The starting design was a nanobody modelled against the protein component of ribonuclease P from Hyphomicrobiales, with all three of its CDR loops on the target. Nothing here was measured: the structures and the effects of the edits are all predictions.

Target sequence: MRRLKKRAQFLRAARGTRVARRGFVLQAVAVADPAPGVGYTVTKKVGNAPQRNRIKRRLREAVRACAGGFSGNHDYVLIGRRESLEQPFEALTGDLAKALGRIHGQPGGQGKQPARQRQAALRRSGDDV

Starting nanobody: QLQLQESGPGLVKPSETLSLTCTVSGGSIDLDFYLWGWIRQPPGKGLEWIGHIGFLGVPNYNPSLENRVTISVDTSKNQFSLKLSSVTAADTAVYYCARLEGYYAGGPDSEIDYRGQGTLVTVSS

Modelled complex:
């Protein structure tokens, strides 16, 4: 997987799809590059430098464990939350797998709401789906 | 407990600008992890996402409205706002400010954390 490093890539992902979980926010946006790209952000308000570095390390490990869920032609950004410092690693990877499934329309269970119901509740009208 | 409260005029004339403010209390506007936005419900219809502002201050707007909508944040007042220009009778709705959790490429999800009580805005001559 490509590593995102440029500010423009992070800004573009922030305009894309977003799923929040206990330990991170996952953003995704369609791009022309056939290889998936992944970036990490942990803001200073989350913790000190060692804590922020540990969050990034745990998120990178979770991404490697979930590599098969990352699609080509997409850039992803994980925004680290403080809870990922102490969250069990298996819970972190489980949350990431479910977030990727939600972004790509692959429900993790029978509770997934169909897109039509969600669009009827809070949708943009017009030219996108 | 986080609370959101809409304020602004309940009556707006056609072609004018609808302007609403959401005051947040019991917590701070956090752009890093939350989306802060506006939804509306026209009479007899479902909820419609207008837009939000989130990480890095990046706004996202409903494409059908994006030419007319501006969402802004004033962190010093712990407020965010909606301006919707060139209104018509079709913009008559109950307007809610909200903290939102999700948004995906197929359209916004209805993942509302906190929502105001709503304010009716009528567009009439």
């Amino acid at each position: 997987m490509r590593r995102l490093k440029k500010r423009a890539q992070f800004l573009r992902a922030a305009r894309g799809t977003r799923v929040a979980r206990r330990g991170f926010v996952l953003q995704a946006v369609a791009v022309a590059d056939p290889a998936p790209g992944v970036g990490y952000t942990v803001t200073k308000k989350v913790g000190n430098a060692p804590q922020r570095n540990r969050i990034k390390r745990r998120l990178r490990e979770a991404v490697r464990a979930c590599a098969g869920g990352f699609s080509g032609n997409h850039d992803y950004v994980l925004i680290g939350r403080r809870e990922s410092l102490e969250q069990p690693f298996e819970a972190l990877t489980g949350d990431l797998a479910k977030a990727l499934g939600r972004i790509h329309g692959q429900p993790g269970g029978q509770g997934k709401q169909p897109a039509r119901q969600r669009q009827a509740a809070l949708r943009r009208s017009g030219d996108d789906v | 407990q986080l609370q959101l409260q809409e304020s602004g005029p309940g009556l707006v004339k056609p072609s004018e600008t609808l302007s609403l403010t959401c005051t947040v209390s019991g917590g701070s506007i956090d752009l890093d992890f939350y989306l802060w936005g506006w939804i509306r419900q026209p009479p007899g219809k479902g909820l419609e996402w207008i837009g939000h502002i989130g990480f890095l201050g990046v706004p996202n707007y409903n494409p059908s409205l994006e030419n007319r909508v501006t969402i802004s944040v004033d962190t010093s007042k712990n407020q965010f706002s909606l301006k919707l220009s060139s209104v018509t009778a079709a913009d008559t709705a109950v307007y809610y400010c909200a903290r939102l959790e999700g948004y995906y490429a197929g359209g916004p999800d209805s993942e509302i954390d906190y929502r105001g009580q709503g304010t009716l805005v009528t567009v009439s001559s």

Residues are numbered sequentially along each chain, not by an antibody scheme. In CDR1, D30 and D32 formed salt bridges with target K45, while F33 nestled against target V46, I79, G80 and R81. CDR2 laid F55, L56 and V58 across a largely nonpolar patch that included target F10, L11, A14 and I79. In CDR3, Y103 paired backbone to backbone with target R18, and E111 formed a salt bridge with target R102. Each mutant was made from, and compared with, the best design so far, called the working design.

The first mutant carried S110→V, at a CDR3 serine with no lasting target contact. Predicted affinity fell. The valine version could not be placed on the target with confidence, and the contacts offered no explanation.

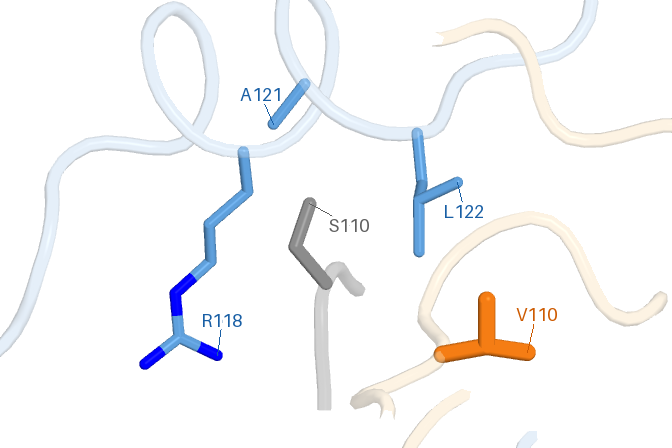
S110→V laid onto the earlier pose, with the old side chain in gray, the new one in orange, and target R118, A121 and L122 in blue. These views use one predicted model apiece and draw its polar contacts as dashes; the description keeps to bonds found in a majority of the models.

S110→I gave the same serine position a somewhat larger branched side chain. This mutant underperformed in silico, and the starting nanobody remained the working design. No reliable pose emerged to show why.

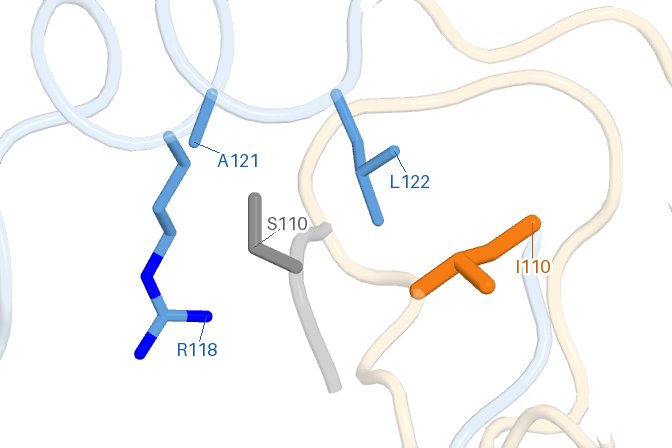
S110→I overlaid on the earlier pose, with target R118, A121 and L122.

Two CDR3 edits came together in Y104→F and D109→K. The tyrosine had only grazed target T17 and R18, and the aspartate had no regular partner. The modelled interface improved, and both edits entered the working design. In a shifted pose, F104 rested against target T17, V19 and R102, while K109 brushed target R102, A121 and L122. Losing the hydroxyl may have helped the ring settle onto nonpolar surface, but the gain cannot be assigned to either edit alone.

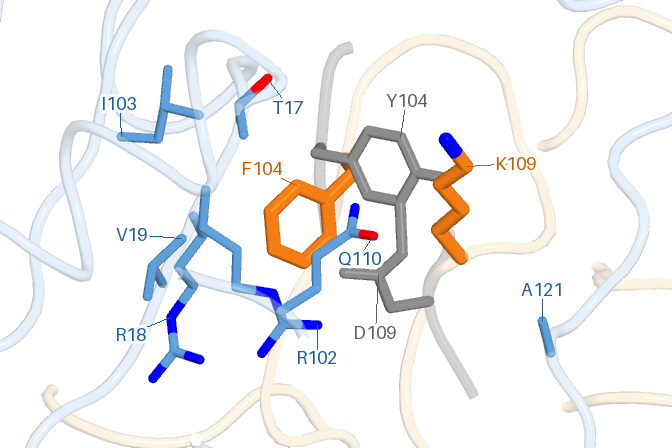
Y104→F and D109→K, with target residues including T17, V19, R102 and A121.

F55→Y added a hydroxyl to a CDR2 ring that lay against target A14, Q27, T41 and I79. The modelled interaction got much weaker. Tyrosine kept only A14 and I79, the nanobody moved, and its D32 stopped packing against target T43. The site probably had little room for an extra polar group.

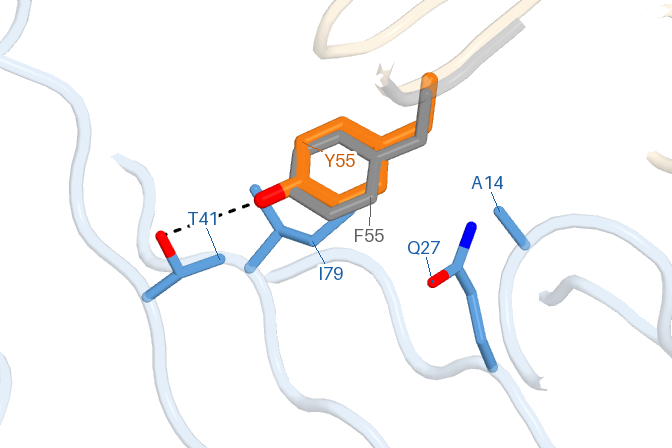
F55→Y among target A14, Q27, T41 and I79.

The next mutant combined D32→E in CDR1 with L56→H in CDR2. D32 had sat against target T43 and K45, with a hydrogen bond to the first and a salt bridge to the second, and L56 had covered target F10 and L11. Predicted affinity fell sharply, and there was no dependable pose. A longer acid may have spoiled the polar geometry, histidine may have suited the greasy patch poorly, or both.

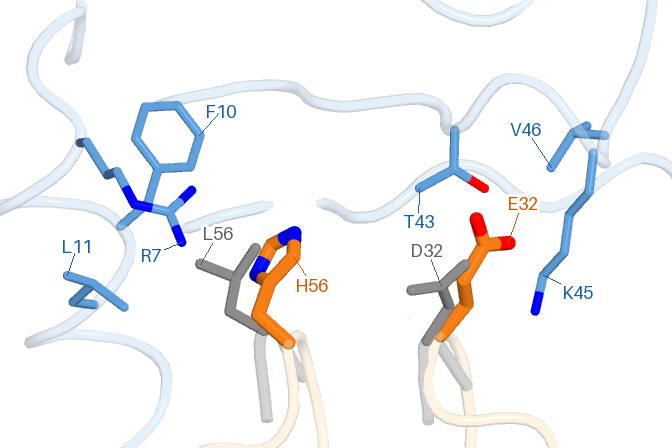
D32→E and L56→H laid onto the earlier pose, with target F10, L11, T43 and K45.

D32→Q changed that aspartate alone, offering target T43 and K45 a longer, neutral amide. The edit was predicted to be very harmful. It left the nanobody's placement uncertain, but glutamine cannot form a salt bridge, so the lost charge and added length were both plausible causes.

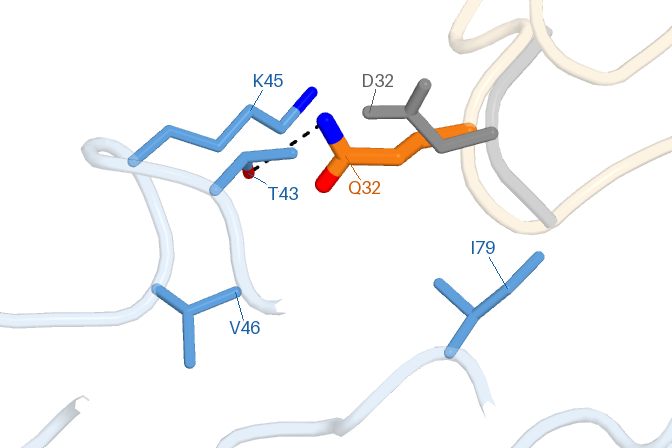
D32→Q with target T43, K45, V46 and I79.

N60→E in CDR2 was paired with G106→W in CDR3. The asparagine had hydrogen-bonded to the backbone of target A14 and leaned on R15, while the glycine had no stable contact. The mutant underperformed badly in silico and yielded no trustworthy pose. Glutamate cannot donate asparagine's hydrogen bond, and tryptophan restricts a loop far more than glycine does, so either could have been responsible.

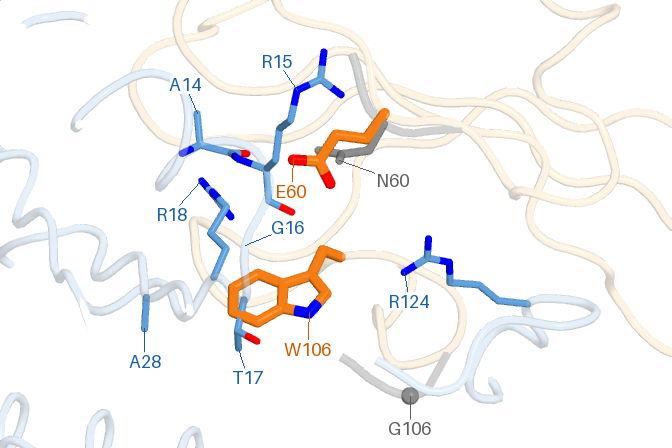
N60→E and G106→W overlaid on the earlier pose, with target residues including A14, R15, G16 and T17.

D113→N removed a negative charge from a CDR3 position that made no consistent contact with the target. Predicted affinity rose, and the edit was carried forward. The pose shifted, though N113 found no steady partner either. The contacts did not account for the gain, which may have come indirectly through the shape of the loop.

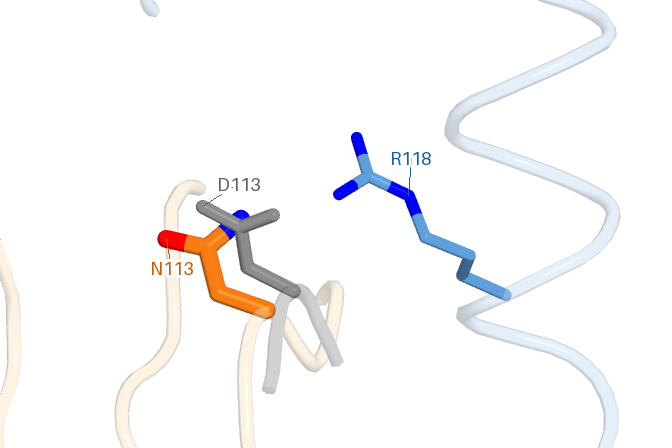
D113→N shown with target R118.

D32→G removed the CDR1 side chain that bonded to target T43 and K45. The modelled interface deteriorated severely, with no convincing pose left to inspect. Glycine can supply neither the side-chain hydrogen bond nor the salt bridge. Together with the glutamine result, this suggested a need for a short, charged group here.

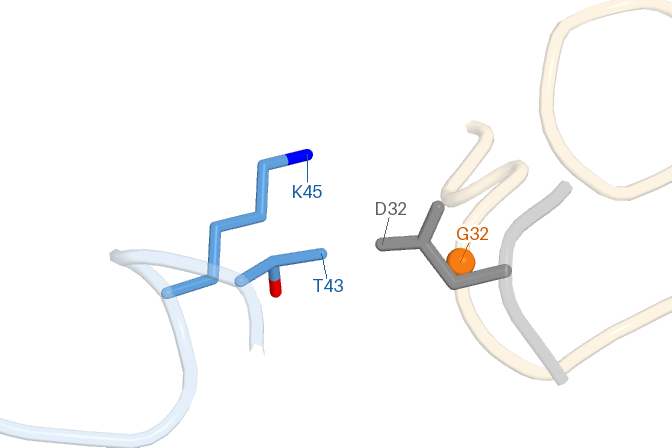
D32→G beside target T43 and K45.

F104→D put an acid in place of the CDR3 ring lying on target T17, V19 and R102. A steep fall in predicted affinity followed. The pose changed, and aspartate made only glancing contact with T17, with no salt bridge to R102. Despite the nearby positive charge, this spot appeared to reward nonpolar bulk.

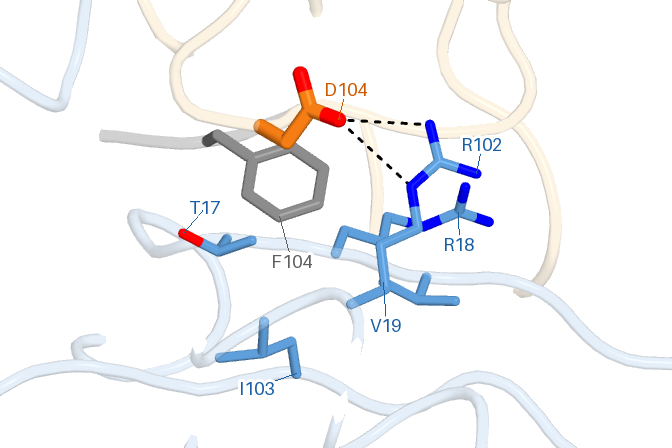
F104→D with target T17, R18, V19 and R102.

Y103→E and E111→V were made together in CDR3. Y103 had touched target G16 and paired with the backbone of R18, and E111 had held the salt bridge to target R102. The modelled interaction weakened. In the altered pose, E103 took over that salt bridge and met target T17, while V111 had no lasting contact. Elsewhere, binder N60, E101 and F104 lost their links to target R15, R18 and V19, respectively. Relocating the charge pair apparently did not make up for that disruption.

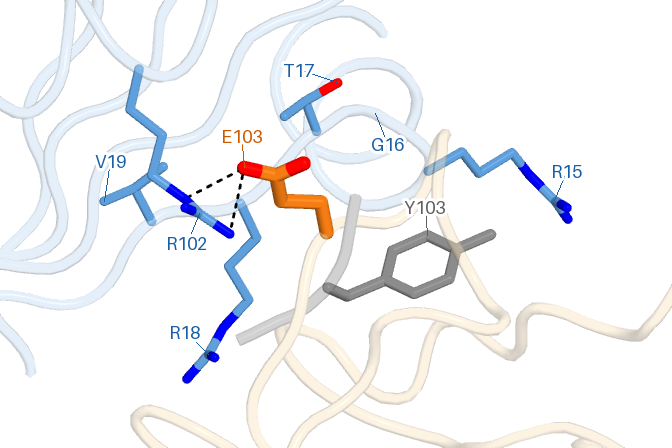
Y103→E with target residues including G16, T17, R18 and R102.

Another mutant joined L35→T in CDR1 to F104→Y in CDR3. The leucine had rested on target R18, and the phenylalanine on target T17, V19 and R102. The pair was predicted to be strongly harmful. T35 still reached R18, but Y104 traded the ring's packing for a backbone hydrogen bond with that arginine. Binder Y103 moved from target G16 onto V19 and R102, and binder D32 and E101 also lost contacts. CDR3 seemed to have slipped by one residue, although neither edit could be singled out as the cause.

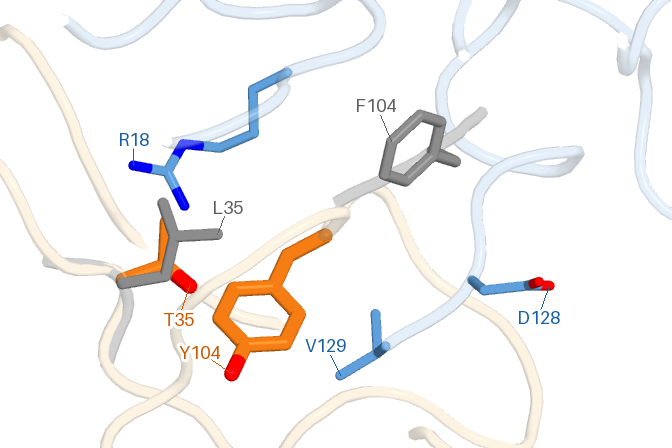
F104→Y and L35→T, with the old binder laid onto the new pose beside target R18, D128 and V129.

S110→V was then tried in a working design that held F104, K109 and N113, where the serine lightly touched target L122. Predicted affinity rose sharply, and valine was kept. It merely skimmed target R118, too little contact to explain so large a gain. Because the same edit had been unfavorable in the starting design, its effect probably depended on how the surrounding loop was arranged.

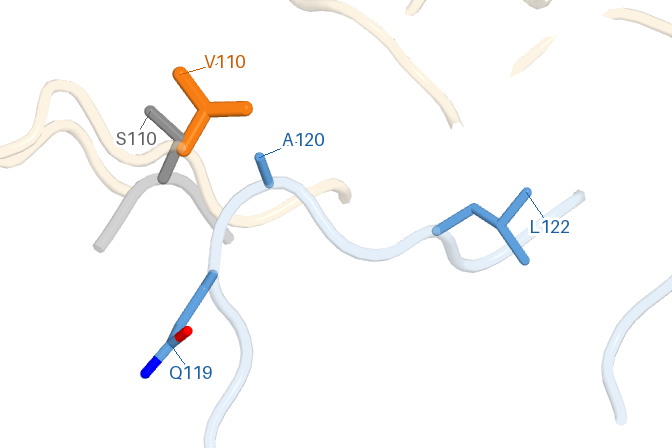
S110→V with target Q119, A120 and L122.

L35→V and Y103→M changed the CDR1 leucine on target R18 and the CDR3 tyrosine that met target G16 and the R18 backbone. The modelled interface deteriorated markedly. V35 retained its contact, but the pose shifted and M103 settled on target T17, V19, R102 and I103, while binder F104 lost its hold on the first three. Binder N60 gained a hydrogen bond to the backbone of target A14. Methionine may have displaced a better-fitting ring, though the valine could also have contributed.

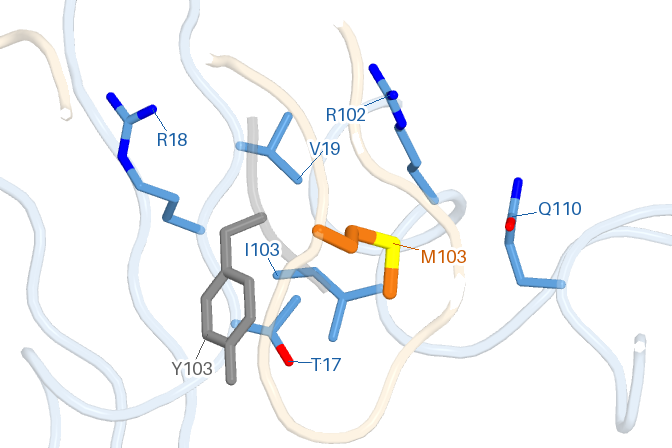
Y103→M, with the old binder laid onto the new pose near target T17, V19, R102 and I103.

Y103→N replaced only the tyrosine at target G16 and R18, this time with a small amide. In silico, it underperformed by a wide margin. The nanobody moved, leaving N103 in faint contact with target R18, V19, R102 and Q117. Binder F104 came away from V19 and R102, and binder E111 lost its salt bridge. Although tyrosine's hydrogen bond ran through the backbone, its side chain likely helped keep the loop aligned.

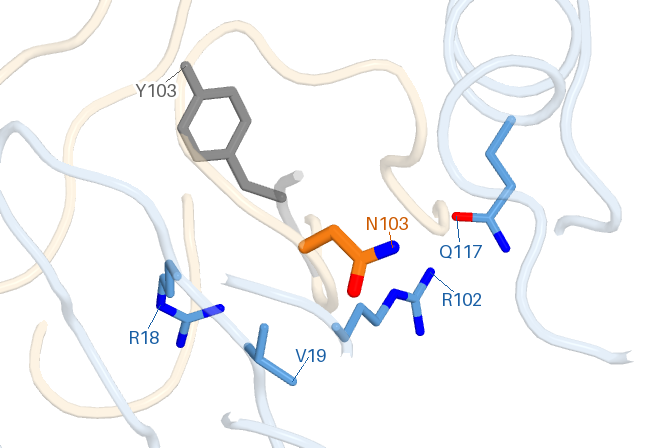
Y103→N, with the old binder overlaid on the new pose alongside target R18, V19, R102 and Q117.

K109→P altered a CDR3 lysine that by then had no persistent target contact. The edit was predicted to be harmful. Proline just reached target L122 in a shifted pose, and binder F104 lost touch with target V19. Proline's constrained backbone may have bent the loop unfavorably.

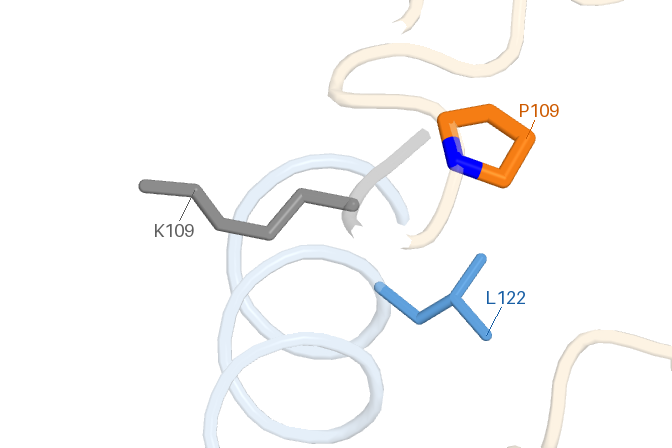
K109→P, with the old binder laid onto the new pose near target L122.

I112→Y enlarged a CDR3 side chain that sat against target A121 and L122. The modelled interaction became far weaker. In the new pose, tyrosine lay farther along the target's tail, against R123 and R124, and made backbone hydrogen bonds with R123 and S125. The ring may have been too large for isoleucine's place, and the new bonds apparently did not repay the rearrangement.

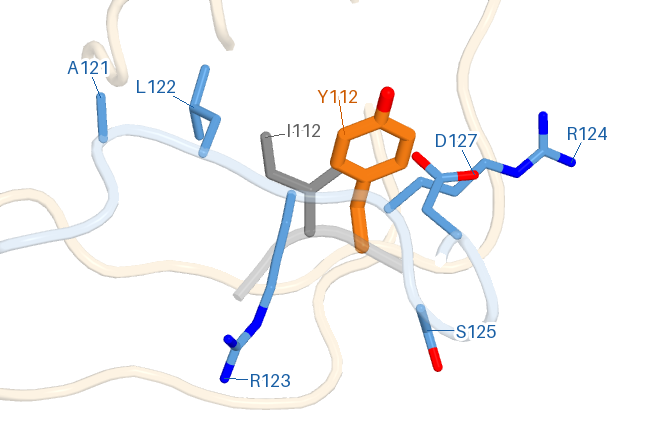
I112→Y with target A121, L122, R123, R124 and S125.

The best design overall carried Y104→F, D109→K, S110→V and D113→N. It far outperformed the starting nanobody in silico, and its interface was predicted with confidence.

Final nanobody: QLQLQESGPGLVKPSETLSLTCTVSGGSIDLDFYLWGWIRQPPGKGLEWIGHIGFLGVPNYNPSLENRVTISVDTSKNQFSLKLSSVTAADTAVYYCARLEGYFAGGPKVEINYRGQGTLVTVSS

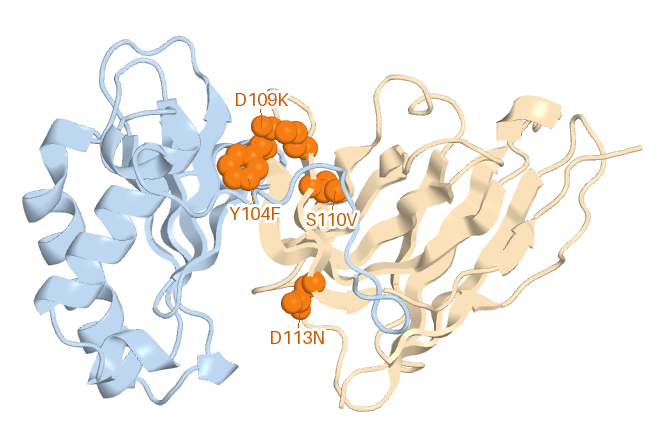
The whole final complex, with the target in pale blue, the binder in pale orange, and side chains that differ from the start as orange spheres.

Against this target, the predictions favored precisely placed acids alongside nonpolar packing. In CDR1, that meant aspartate at 32 for target T43 and K45, with D30 and F33 making further contacts that no edit tested. In CDR2, it meant phenylalanine over tyrosine at 55. L56 on target F10 and L11, and N60 at target R15, also looked worth keeping, though each was changed only alongside another edit.

In CDR3, the predictions favored tyrosine at 103 beside target G16 and R18, phenylalanine at 104 on target T17, V19 and R102, and isoleucine at 112 on target A121 and L122. The best design also kept E111 paired with R102. Valine at 110 and asparagine at 113 helped with little or no direct contact, the valine only in the edited loop. The models argued against neutralizing position 32, adding polarity at 55 or 104, stiffening 109 with proline or enlarging 112. Even on this arginine-rich target, they favored preserving the alignment of CDR3 over adding negative charge.